# Heavy-chain swaps in an antibody Fv against a general secretion pathway protein-related protein

The target is a general secretion pathway protein-related protein from Actinomycetota, or possibly one domain of it.

Target sequence: MTQEETKSYTVHHLKLAGRTDALFSDEALGLIHQVSRGLPRAVNNLARQALIATFANKSAIVDEKSARQAISEVDSE

Starting Fv: VH: EVQLVQSGAEVKKPGASVKVSCKASGNLFLFRDFHWVRQAPGQGLEWIGGIEASNGKTFYRRKFQGRVTMTADTSTSTVYMELSSLRSEDTAVYYCARKSLLLRTLAYWGQGTLVTVSS VL: DVQVTQSPSSLSASVGDRVTITCRSSESLLNSKGVDLLSWYLHKPGKAPQLLIYEASNRASGVPDRFSGSGSGTDFTLTISSLQPEDFATYYCQQSLTDLWTFGQGTKVEIK

Here is the predicted structure of the unmutated complex.
């Protein structure tokens, strides 16, 4: 997937999973696209981990910090 | 835990080939990049090349172009490095390493495989 | 190819000493995003190499804060502020600016 397709897929998939109010910063989506290379299963995994990090950080949005934490978590698995 | 488990030591004659395996534990094998680094006795670390598991794209140091082939087998989560036309100077410990997902660094390393080339 | 050269090739030191190792690159390692693509590794005989520093100055996870990296462009330094017994090893700088990575020749830190 391209970077724009990754963004659209991430938003759409989270809406279908009942996470309709989750917002991702452009920086977070860029990192997710870079690491996943646009592959849907990798995008889903990273987006889920980024949401977990966002809740742990008590952040209002999924920001670059949360995405970096998610990537680090996936990298150590 | 991330683990990279390499195949055992090899003894080869000059002119032969060797194929070293590196089995990666963990998830998302397709999204990982793997590199090979060697150390000959009394020498420093030498980067050989790398492979992107997702598409099989390889990068080889010019010194090894034409003699090295790196492959990835997604069904077994294993990467391979084959070095042909072996010489005594190829005697070394060969390491596989997995690149960090975000960083251009080698954060996870195999245990190394000793390859001895002697007549 | 981008070459990186370390200095010194070896040194002798005692526990508690401050140790500095330099790495010079044949061309700037600063990428278009302002990041220096220079890493430092520690390597002991019989063990796999261990990442210490990435992007010139960031410690890898689990690396003690006595290790620090500095520099930019072509000149970089690894500093061990107070050498410990487990720090006797060979240290390597490594550039990853291009798709063709290179290691320095190594700096062996030995007990005095």
């Amino acid at each position: 997937m391209t970077q724009e397709e990754t963004k659209s897929y991430t938003v759409h998939h989270l809406k279908l999973a009942g996470r309709t109010d989750a917002l991702f910063s452009d920086e977070a989506l860029g990192l997710i696209h870079q690491v996943s290379r646009g592959l849907p299963r990798a995008v889903n995994n990273l987006a889920r981990q980024a949401l977990i990090a966002t809740f742990a950080n008590k952040s209002a949005i999924v920001d670059e910090k949360s995405a970096r934490q998610a990537i680090s978590e996936v990298d150590s698995e | 835990e991330v683990q990279l488990v390499q195949s055992g030591a090899e003894v080869k004659k000059p002119g032969a080939s060797v194929k070293v395996s590196c089995k990666a534990s963990g998830n998302l094998f397709l999204f990982r990049d793997f590199h090979w680094v060697r150390q000959a006795p009394g020498q420093g670390l030498e980067w050989i090349g790398g492979i992107e598991a997702s598409n099989g794209k390889t990068f080889y140091r010019r010194k090894f172009q034409g003699r090295v082939t790196m492959t990835a087998d997604t069904s077994t989560s294993t990467v391979y490095m084959e070095l042909s036309s072996l010489r005594s100077e190829d005697t070394a410990v060969y390491y596989c390493a997995r690149k960090s997902l975000l960083l251009r660094t080698l954060a996870y390393w195999g245990q190394g495989t000793l390859v001895t080339v002697s007549s | 190819d981008v070459q990186v050269t370390q200095s010194p090739s070896s040194l002798s030191a005692s526990v508690g000493d401050r140790v500095t190792i330099t790495c010079r690159s044949s061309e700037s390692l600063l990428n278009s995003k302002g990041v220096d693509l220079l890493s430092w590794y520690l390597h002991k005989p019989g063990k796999a190499p261990q990442l210490l520093i990435y992007e010139a100055s960031n410690r890898a996870s689990g690396v003690p804060d006595r290790f620090s990296g500095s520099g930019s462009g072509t000149d970089f330094t690894l500093t061990i502020s107070s050498l410990q017994p487990e720090d006797f090893a060979t240290y390597y700088c490594q550039q990853s600016l291009t798709d063709l990575w290179t290691f320095g020749q190594g700096t062996k830190v030995e007990i005095k």

The structures and the changes in binding described here are all predictions, not measurements.

## Round 1: Gly26Ser

Heavy-chain Gly26 (numbering runs sequentially along each chain) sits in CDR-H1, where it just grazes target Glu77. Swapping it for serine leaves predicted binding about the same. The serine finds no lasting partner, so its hydroxyl probably adds nothing, and the starting design remains the running best.

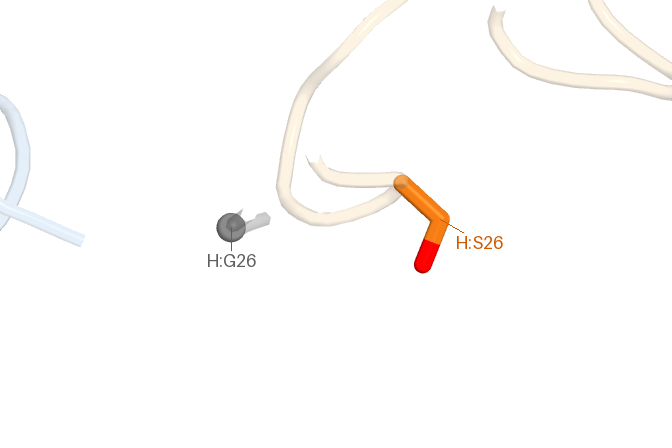
Heavy-chain Gly26Ser, with the old binder laid onto the new pose, the old residue gray and the new one orange; target residues, blue in other close-ups, are too distant to draw. These views use one predicted model apiece and draw its polar contacts as dashes; the discussion ignores those that don't recur across predictions.

## Round 2: Leu102Gln

In CDR-H3, heavy-chain Leu102 rests against Arg68 and Ile71 on a target helix. The glutamine variant underperforms in silico and is dropped. The model cannot place it reliably, so we have no new contacts to read, but a polar amide is plausibly a poor partner for the target's isoleucine.

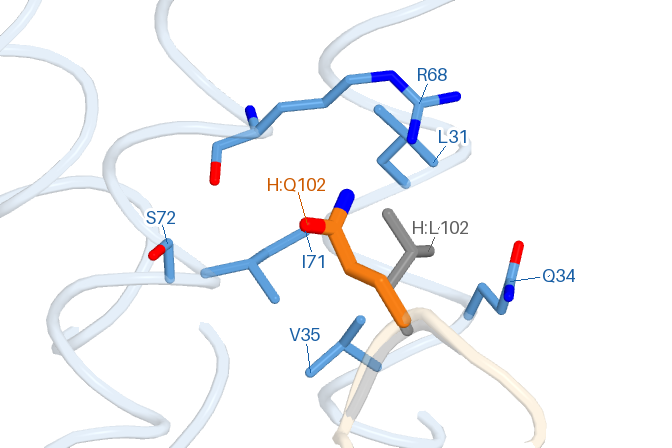
Heavy-chain Leu102Gln laid onto the earlier pose, with target Leu31, Gln34, Val35, Arg68, Ile71 and Ser72.

## Round 3: Leu102His

The same heavy-chain leucine, lying on target Arg68 and Ile71, now becomes histidine. This variant is predicted to bind more weakly, so leucine stays. Again the pose is too uncertain to interpret. Taken together, the two polar replacements suggest that this spot prefers a nonpolar side chain.

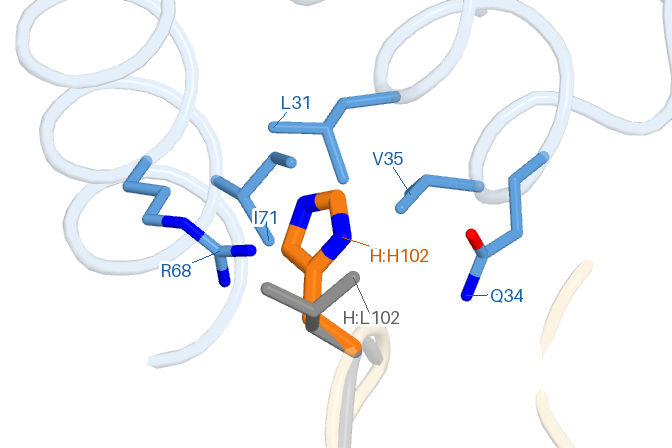
Heavy-chain Leu102His laid onto the earlier pose, with target Leu31, Gln34, Val35, Arg68 and Ile71.

## Round 4: Ser100Lys

Heavy-chain Ser100, also in CDR-H3, makes only glancing contact with target Asp75. A swap to lysine is computed to be favorable and gives us a new running best.

The lysine forms a salt bridge with target Asp75, and its greater reach and positive charge likely explain the gain. The neighbors adjust as well. Heavy-chain Arg32 gives up its own bridge to that aspartate, while heavy-chain Arg98 gains a hydrogen bond to the backbone of target Glu77. Heavy-chain Phe31 picks up target Val74, and heavy-chain Leu102 trades target Arg68 for Val35.

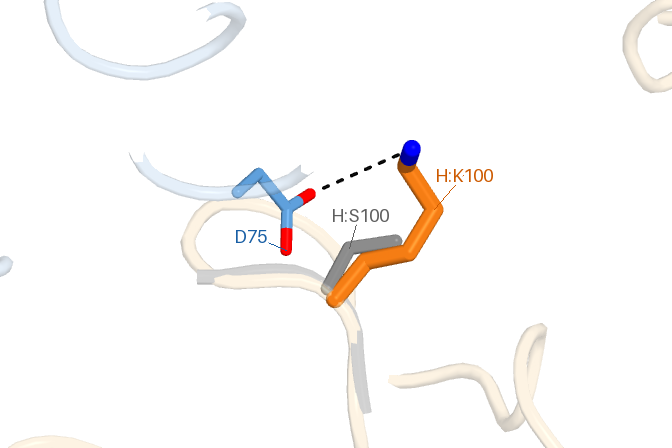
Heavy-chain Ser100Lys with target Asp75.

## Round 5: Asp33Glu

Heavy-chain Asp33 in CDR-H1 forms a salt bridge with Arg37 in a target loop. Glutamate keeps the charge and adds a methylene. By the model, this variant is less likely to bind, and it is set aside. The glutamate only brushes the arginine, which suggests that the longer side chain cannot position its carboxylate well in these surroundings.

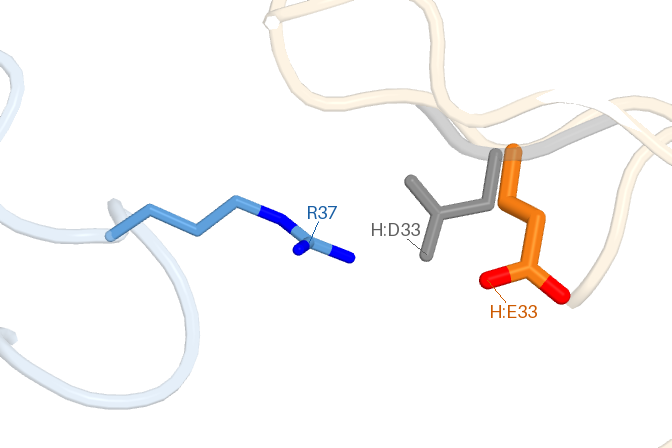
Heavy-chain Asp33Glu with target Arg37.

## Round 6: Glu52Ile

From CDR-H2, heavy-chain Glu52 both lies against target Arg37 and pairs with its charge. With isoleucine here, the Fv outperforms the running best in silico and takes its place.

The salt bridge is gone, but the isoleucine still leans on the arginine. Perhaps heavy-chain Asp33 already satisfies that charge, making a second acid not worth desolvating. CDR-H1 also repacks, which may contribute: heavy-chain Leu30 gains target Ala42, heavy-chain Phe31 gains target Asn45, and heavy-chain Leu28 leaves that asparagine for target Glu77.

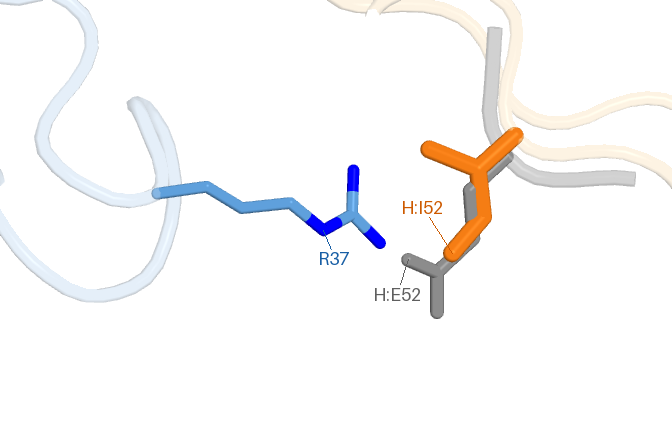
Heavy-chain Glu52Ile with target Arg37.

## Round 7: Asp33Ile

Isoleucine now replaces heavy-chain Asp33, which is salt-bridged to target Arg37. The swap is computed to be unfavorable and is not kept. The new side chain touches the arginine but cannot pair with its charge, and heavy-chain Leu101 loses its backbone hydrogen bond to target Asp75. The likely reading is that this arginine still needs an acidic partner.

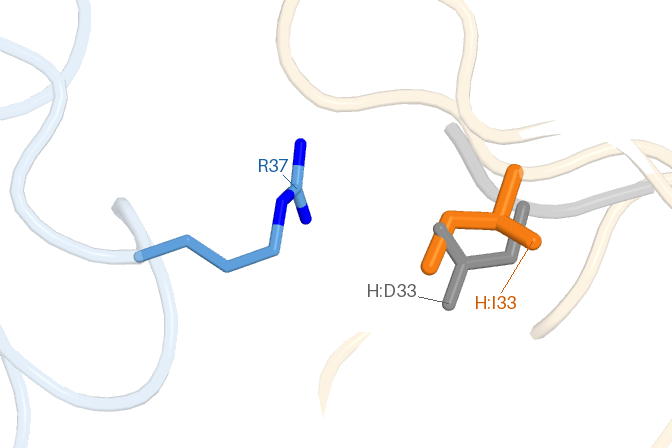
Heavy-chain Asp33Ile with target Arg37.

## Round 8: Arg98Lys

Heavy-chain Arg98 in CDR-H3 hydrogen-bonds to the backbone of target Asp75 and Glu77, and also forms a salt bridge with the aspartate. With lysine instead, the Fv is predicted to bind far more weakly, so arginine stays. No trustworthy pose emerges. Since the charge is unchanged, what is missing is probably the guanidinium group, which can donate hydrogen bonds across a wider span than lysine's amine.

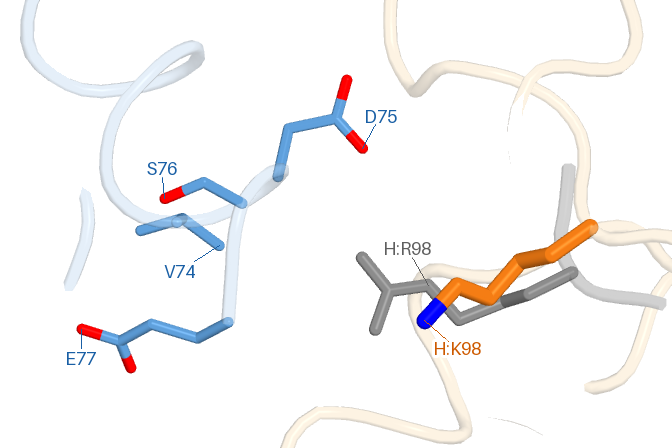
Heavy-chain Arg98Lys with target Val74, Asp75, Ser76 and Glu77.

## Round 9: Phe31Ile

By now heavy-chain Phe31 in CDR-H1 nestles among target Val35, Ala42, Asn45, Leu46 and Val74. The isoleucine variant is predicted to bind more tightly and becomes the running best.

The smaller side chain settles on target Ser36. Heavy-chain Leu28 moves from target Val74 and Glu77 onto Ala42 and Asn45, heavy-chain Leu30 leaves that alanine, and heavy-chain Tyr108 regains packing against target Asp75. Removing the ring may let the loop seat more comfortably, though the contacts alone do not explain the gain.

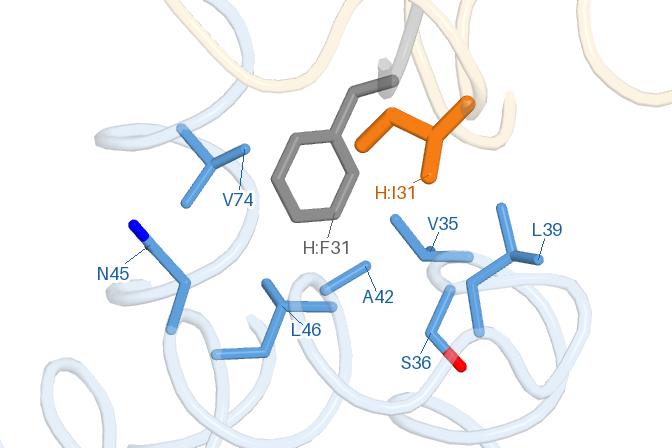
Heavy-chain Phe31Ile with target Val35, Ser36, Leu39, Ala42, Asn45, Leu46 and Val74.

## Round 10: Arg32Gln

Next along CDR-H1, heavy-chain Arg32 donates a hydrogen bond to the backbone of target Val74. Glutamine here underperforms in silico and is discarded.

It loses that bond and merely skims target Arg37. Heavy-chain Arg98 and Tyr108 also lose their bonds to the target backbone at Glu77 and Asp75, respectively. The original arginine therefore seems to help hold the target's C-terminal end where CDR-H3 can grip it.

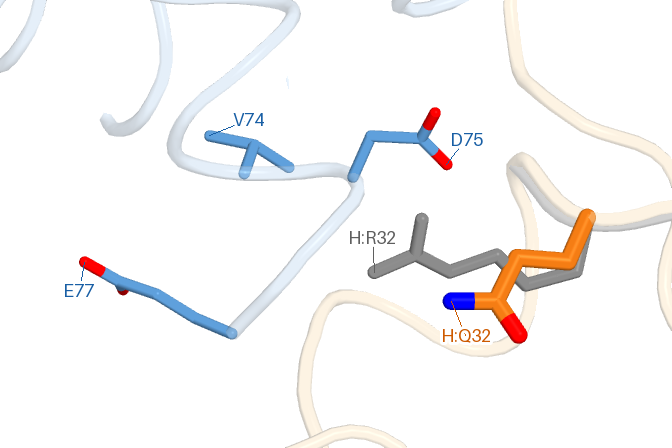
Heavy-chain Arg32Gln with target Val74, Asp75 and Glu77.

## Round 11: Arg98Gly

This swap removes the side chain of heavy-chain Arg98, which bonds to the backbone of target Asp75 and Glu77. The model rates the variant less likely to bind, and the running best stands.

Glycine makes no stable contact, and heavy-chain Val2 comes off target Ser76. A new backbone hydrogen bond between heavy-chain Glu1 and target Glu77 apparently does not compensate. As with lysine, the result points to the arginine's hydrogen bonds.

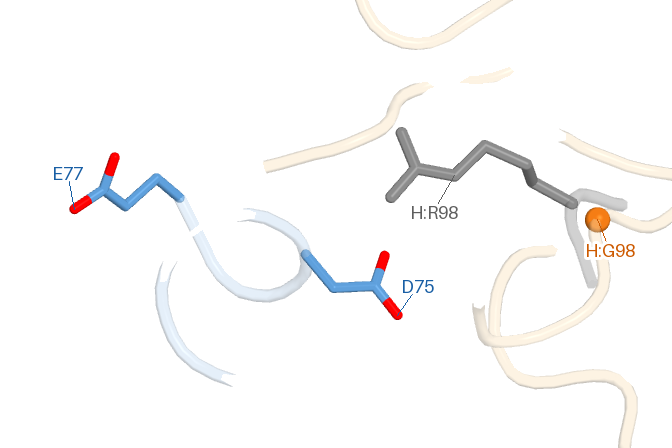
Heavy-chain Arg98Gly with target Asp75 and Glu77.

## Round 12: Asp33Glu

Heavy-chain Asp33, still paired with target Arg37, again becomes glutamate, this time with heavy-chain Ile31 and Ile52 in place. Predicted binding is essentially unchanged, and aspartate is retained.

Here the glutamate keeps the salt bridge, and the backbone of heavy-chain Ile31 gains a hydrogen bond to the same arginine. Set beside round 5, this suggests that the bridge is what matters, and that the neighbors decide whether the longer acid can make it.

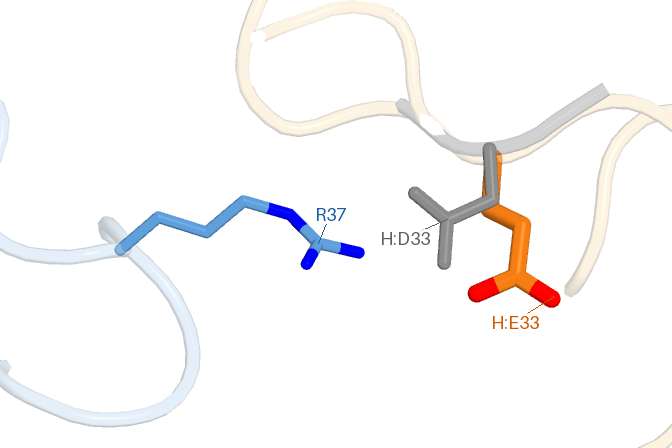
Heavy-chain Asp33Glu beside target Arg37.

## Round 13: Leu101Phe

Heavy-chain Leu101 in CDR-H3 lies across target Val35, Ile71, Val74 and Asp75, with its backbone hydrogen-bonded to the aspartate. Phenylalanine performs about equally in silico and is not adopted. The ring meets the same residues and the backbone bond survives, although heavy-chain Tyr108 loses a hydrogen bond to target Asp75. The patch appears to accept extra bulk without rewarding it.

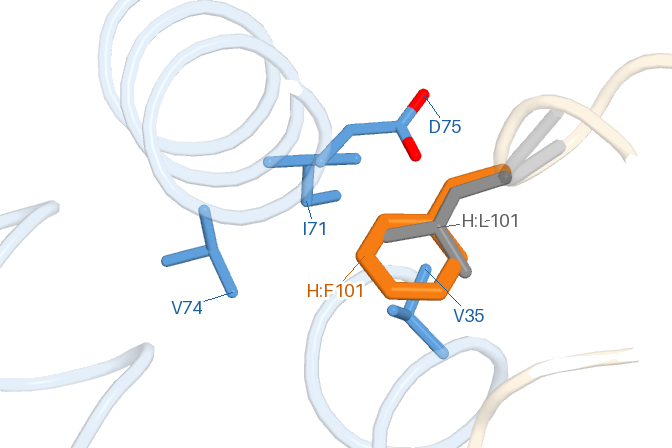
Heavy-chain Leu101Phe with target Val35, Ile71, Val74 and Asp75.

## Round 14: Gly26Arg

Arginine replaces heavy-chain Gly26, at the fringe of target Glu77. The swap is computed to be neutral, so glycine stays. Despite the nearby acid, the arginine forms no persistent contact. Heavy-chain Asn27 gains a hydrogen bond to target Glu77, but the swapped position itself probably faces solvent.

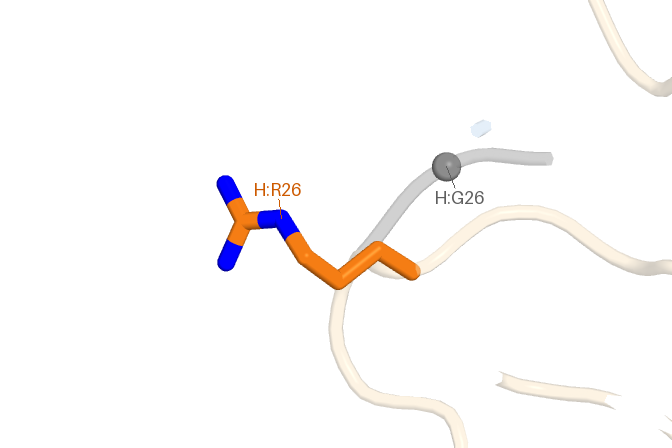
Heavy-chain Gly26Arg, with the old binder laid onto the new pose and no target residue near enough to draw.

## Round 15: Leu101Ile

Heavy-chain Leu101, on target Val35, Ile71, Val74 and Asp75, is exchanged for its β-branched isomer. By the model, the Fv is about as likely to bind as before, and the running best is unchanged. Isoleucine keeps the same partners and the backbone hydrogen bond, so the exact shape seems to matter little.

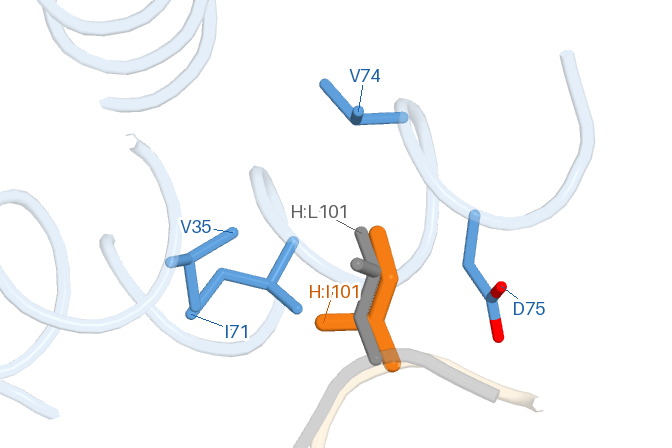
Heavy-chain Leu101Ile with target Val35, Ile71, Val74 and Asp75.

## Round 16: Leu101Ala

Alanine trims away most of the side chain with which heavy-chain Leu101 covers that same patch. The variant roughly matches the running best in silico and does not replace it.

Contact with target Val35, Ile71 and Val74 disappears, leaving the packing and backbone hydrogen bond to target Asp75. That bond, common to every residue tried here, may matter more than the side chain. Heavy-chain Arg32 also regains its salt bridge to the aspartate, which could offset some loss.

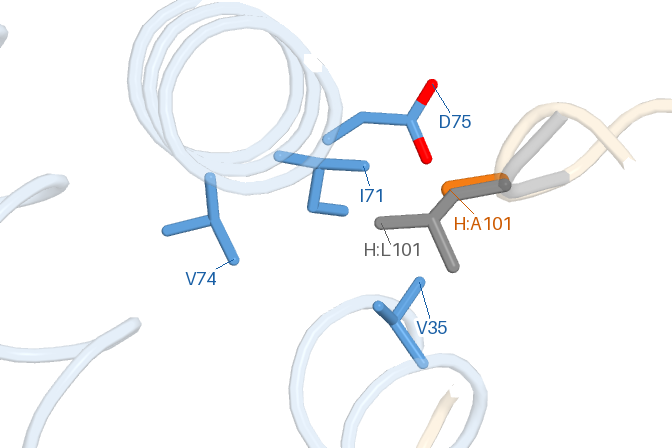
Heavy-chain Leu101Ala with target Val35, Ile71, Val74 and Asp75.

## Round 17: Leu30Lys

Heavy-chain Leu30 in CDR-H1 leans on target Leu39. Changing it to lysine makes no appreciable difference to predicted binding, and leucine is kept. The lysine hardly reaches the target leucine, which implies that this hydrophobic contact contributes little.

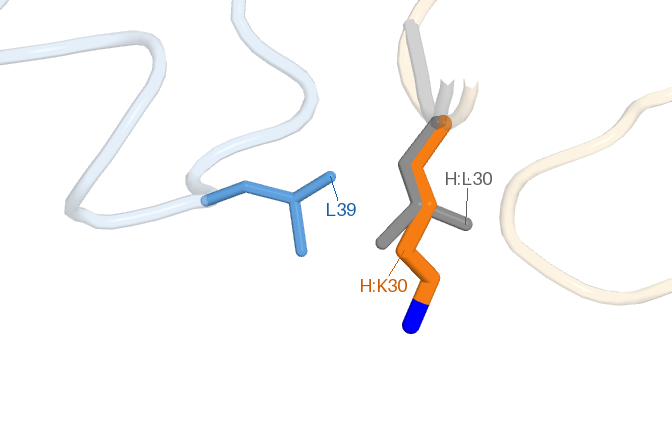
Heavy-chain Leu30Lys with target Leu39.

## Ser100Lys, Glu52Ile and Phe31Ile together

The best design overall: VH: EVQLVQSGAEVKKPGASVKVSCKASGNLFLIRDFHWVRQAPGQGLEWIGGIIASNGKTFYRRKFQGRVTMTADTSTSTVYMELSSLRSEDTAVYYCARKKLLLRTLAYWGQGTLVTVSS VL: DVQVTQSPSSLSASVGDRVTITCRSSESLLNSKGVDLLSWYLHKPGKAPQLLIYEASNRASGVPDRFSGSGSGTDFTLTISSLQPEDFATYYCQQSLTDLWTFGQGTKVEIK

It carries heavy-chain Phe31Ile, Glu52Ile and Ser100Lys and is predicted to bind far more tightly than the start. Its interface is modelled with moderate confidence and shows no steady light-chain contact.

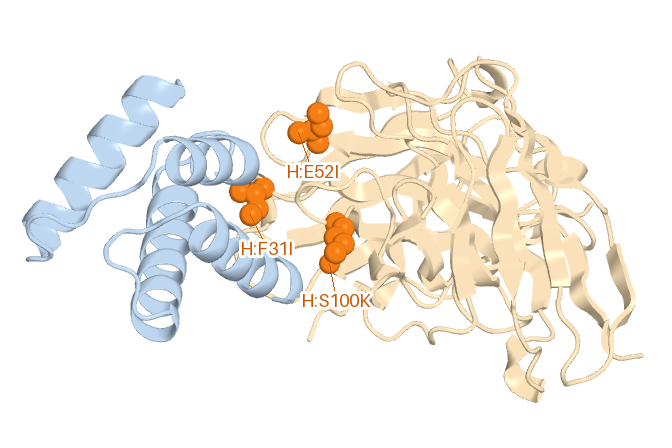
The whole final complex, with the target pale blue, the binder pale orange and the side chains that differ from the start as orange spheres.

## What this target wants from a binder

The predictions favor a polar grip on the target's C-terminal end, from Val74 to Glu77. That means arginines at heavy-chain 32 and 98 to bond with the target backbone, and a lysine at heavy-chain 100 to pair with target Asp75, which heavy-chain Tyr108 and the backbone of heavy-chain Leu101 also engage.

For target Arg37, they favor an acid at heavy-chain 33, most dependably aspartate, with isoleucine rather than a second acid at heavy-chain 52. They also prefer leucine at heavy-chain 102, against target Leu31, Val35 and Ile71, and isoleucine over phenylalanine at heavy-chain 31. Heavy-chain 101 accepts nonpolar residues from alanine to phenylalanine, and heavy-chain 26 and 30 are indifferent to the swaps tried.

By the model, the things to avoid are polar residues at heavy-chain 102, losing the salt bridge from heavy-chain 33, and replacing either backbone-binding arginine, even with lysine in the case of heavy-chain Arg98.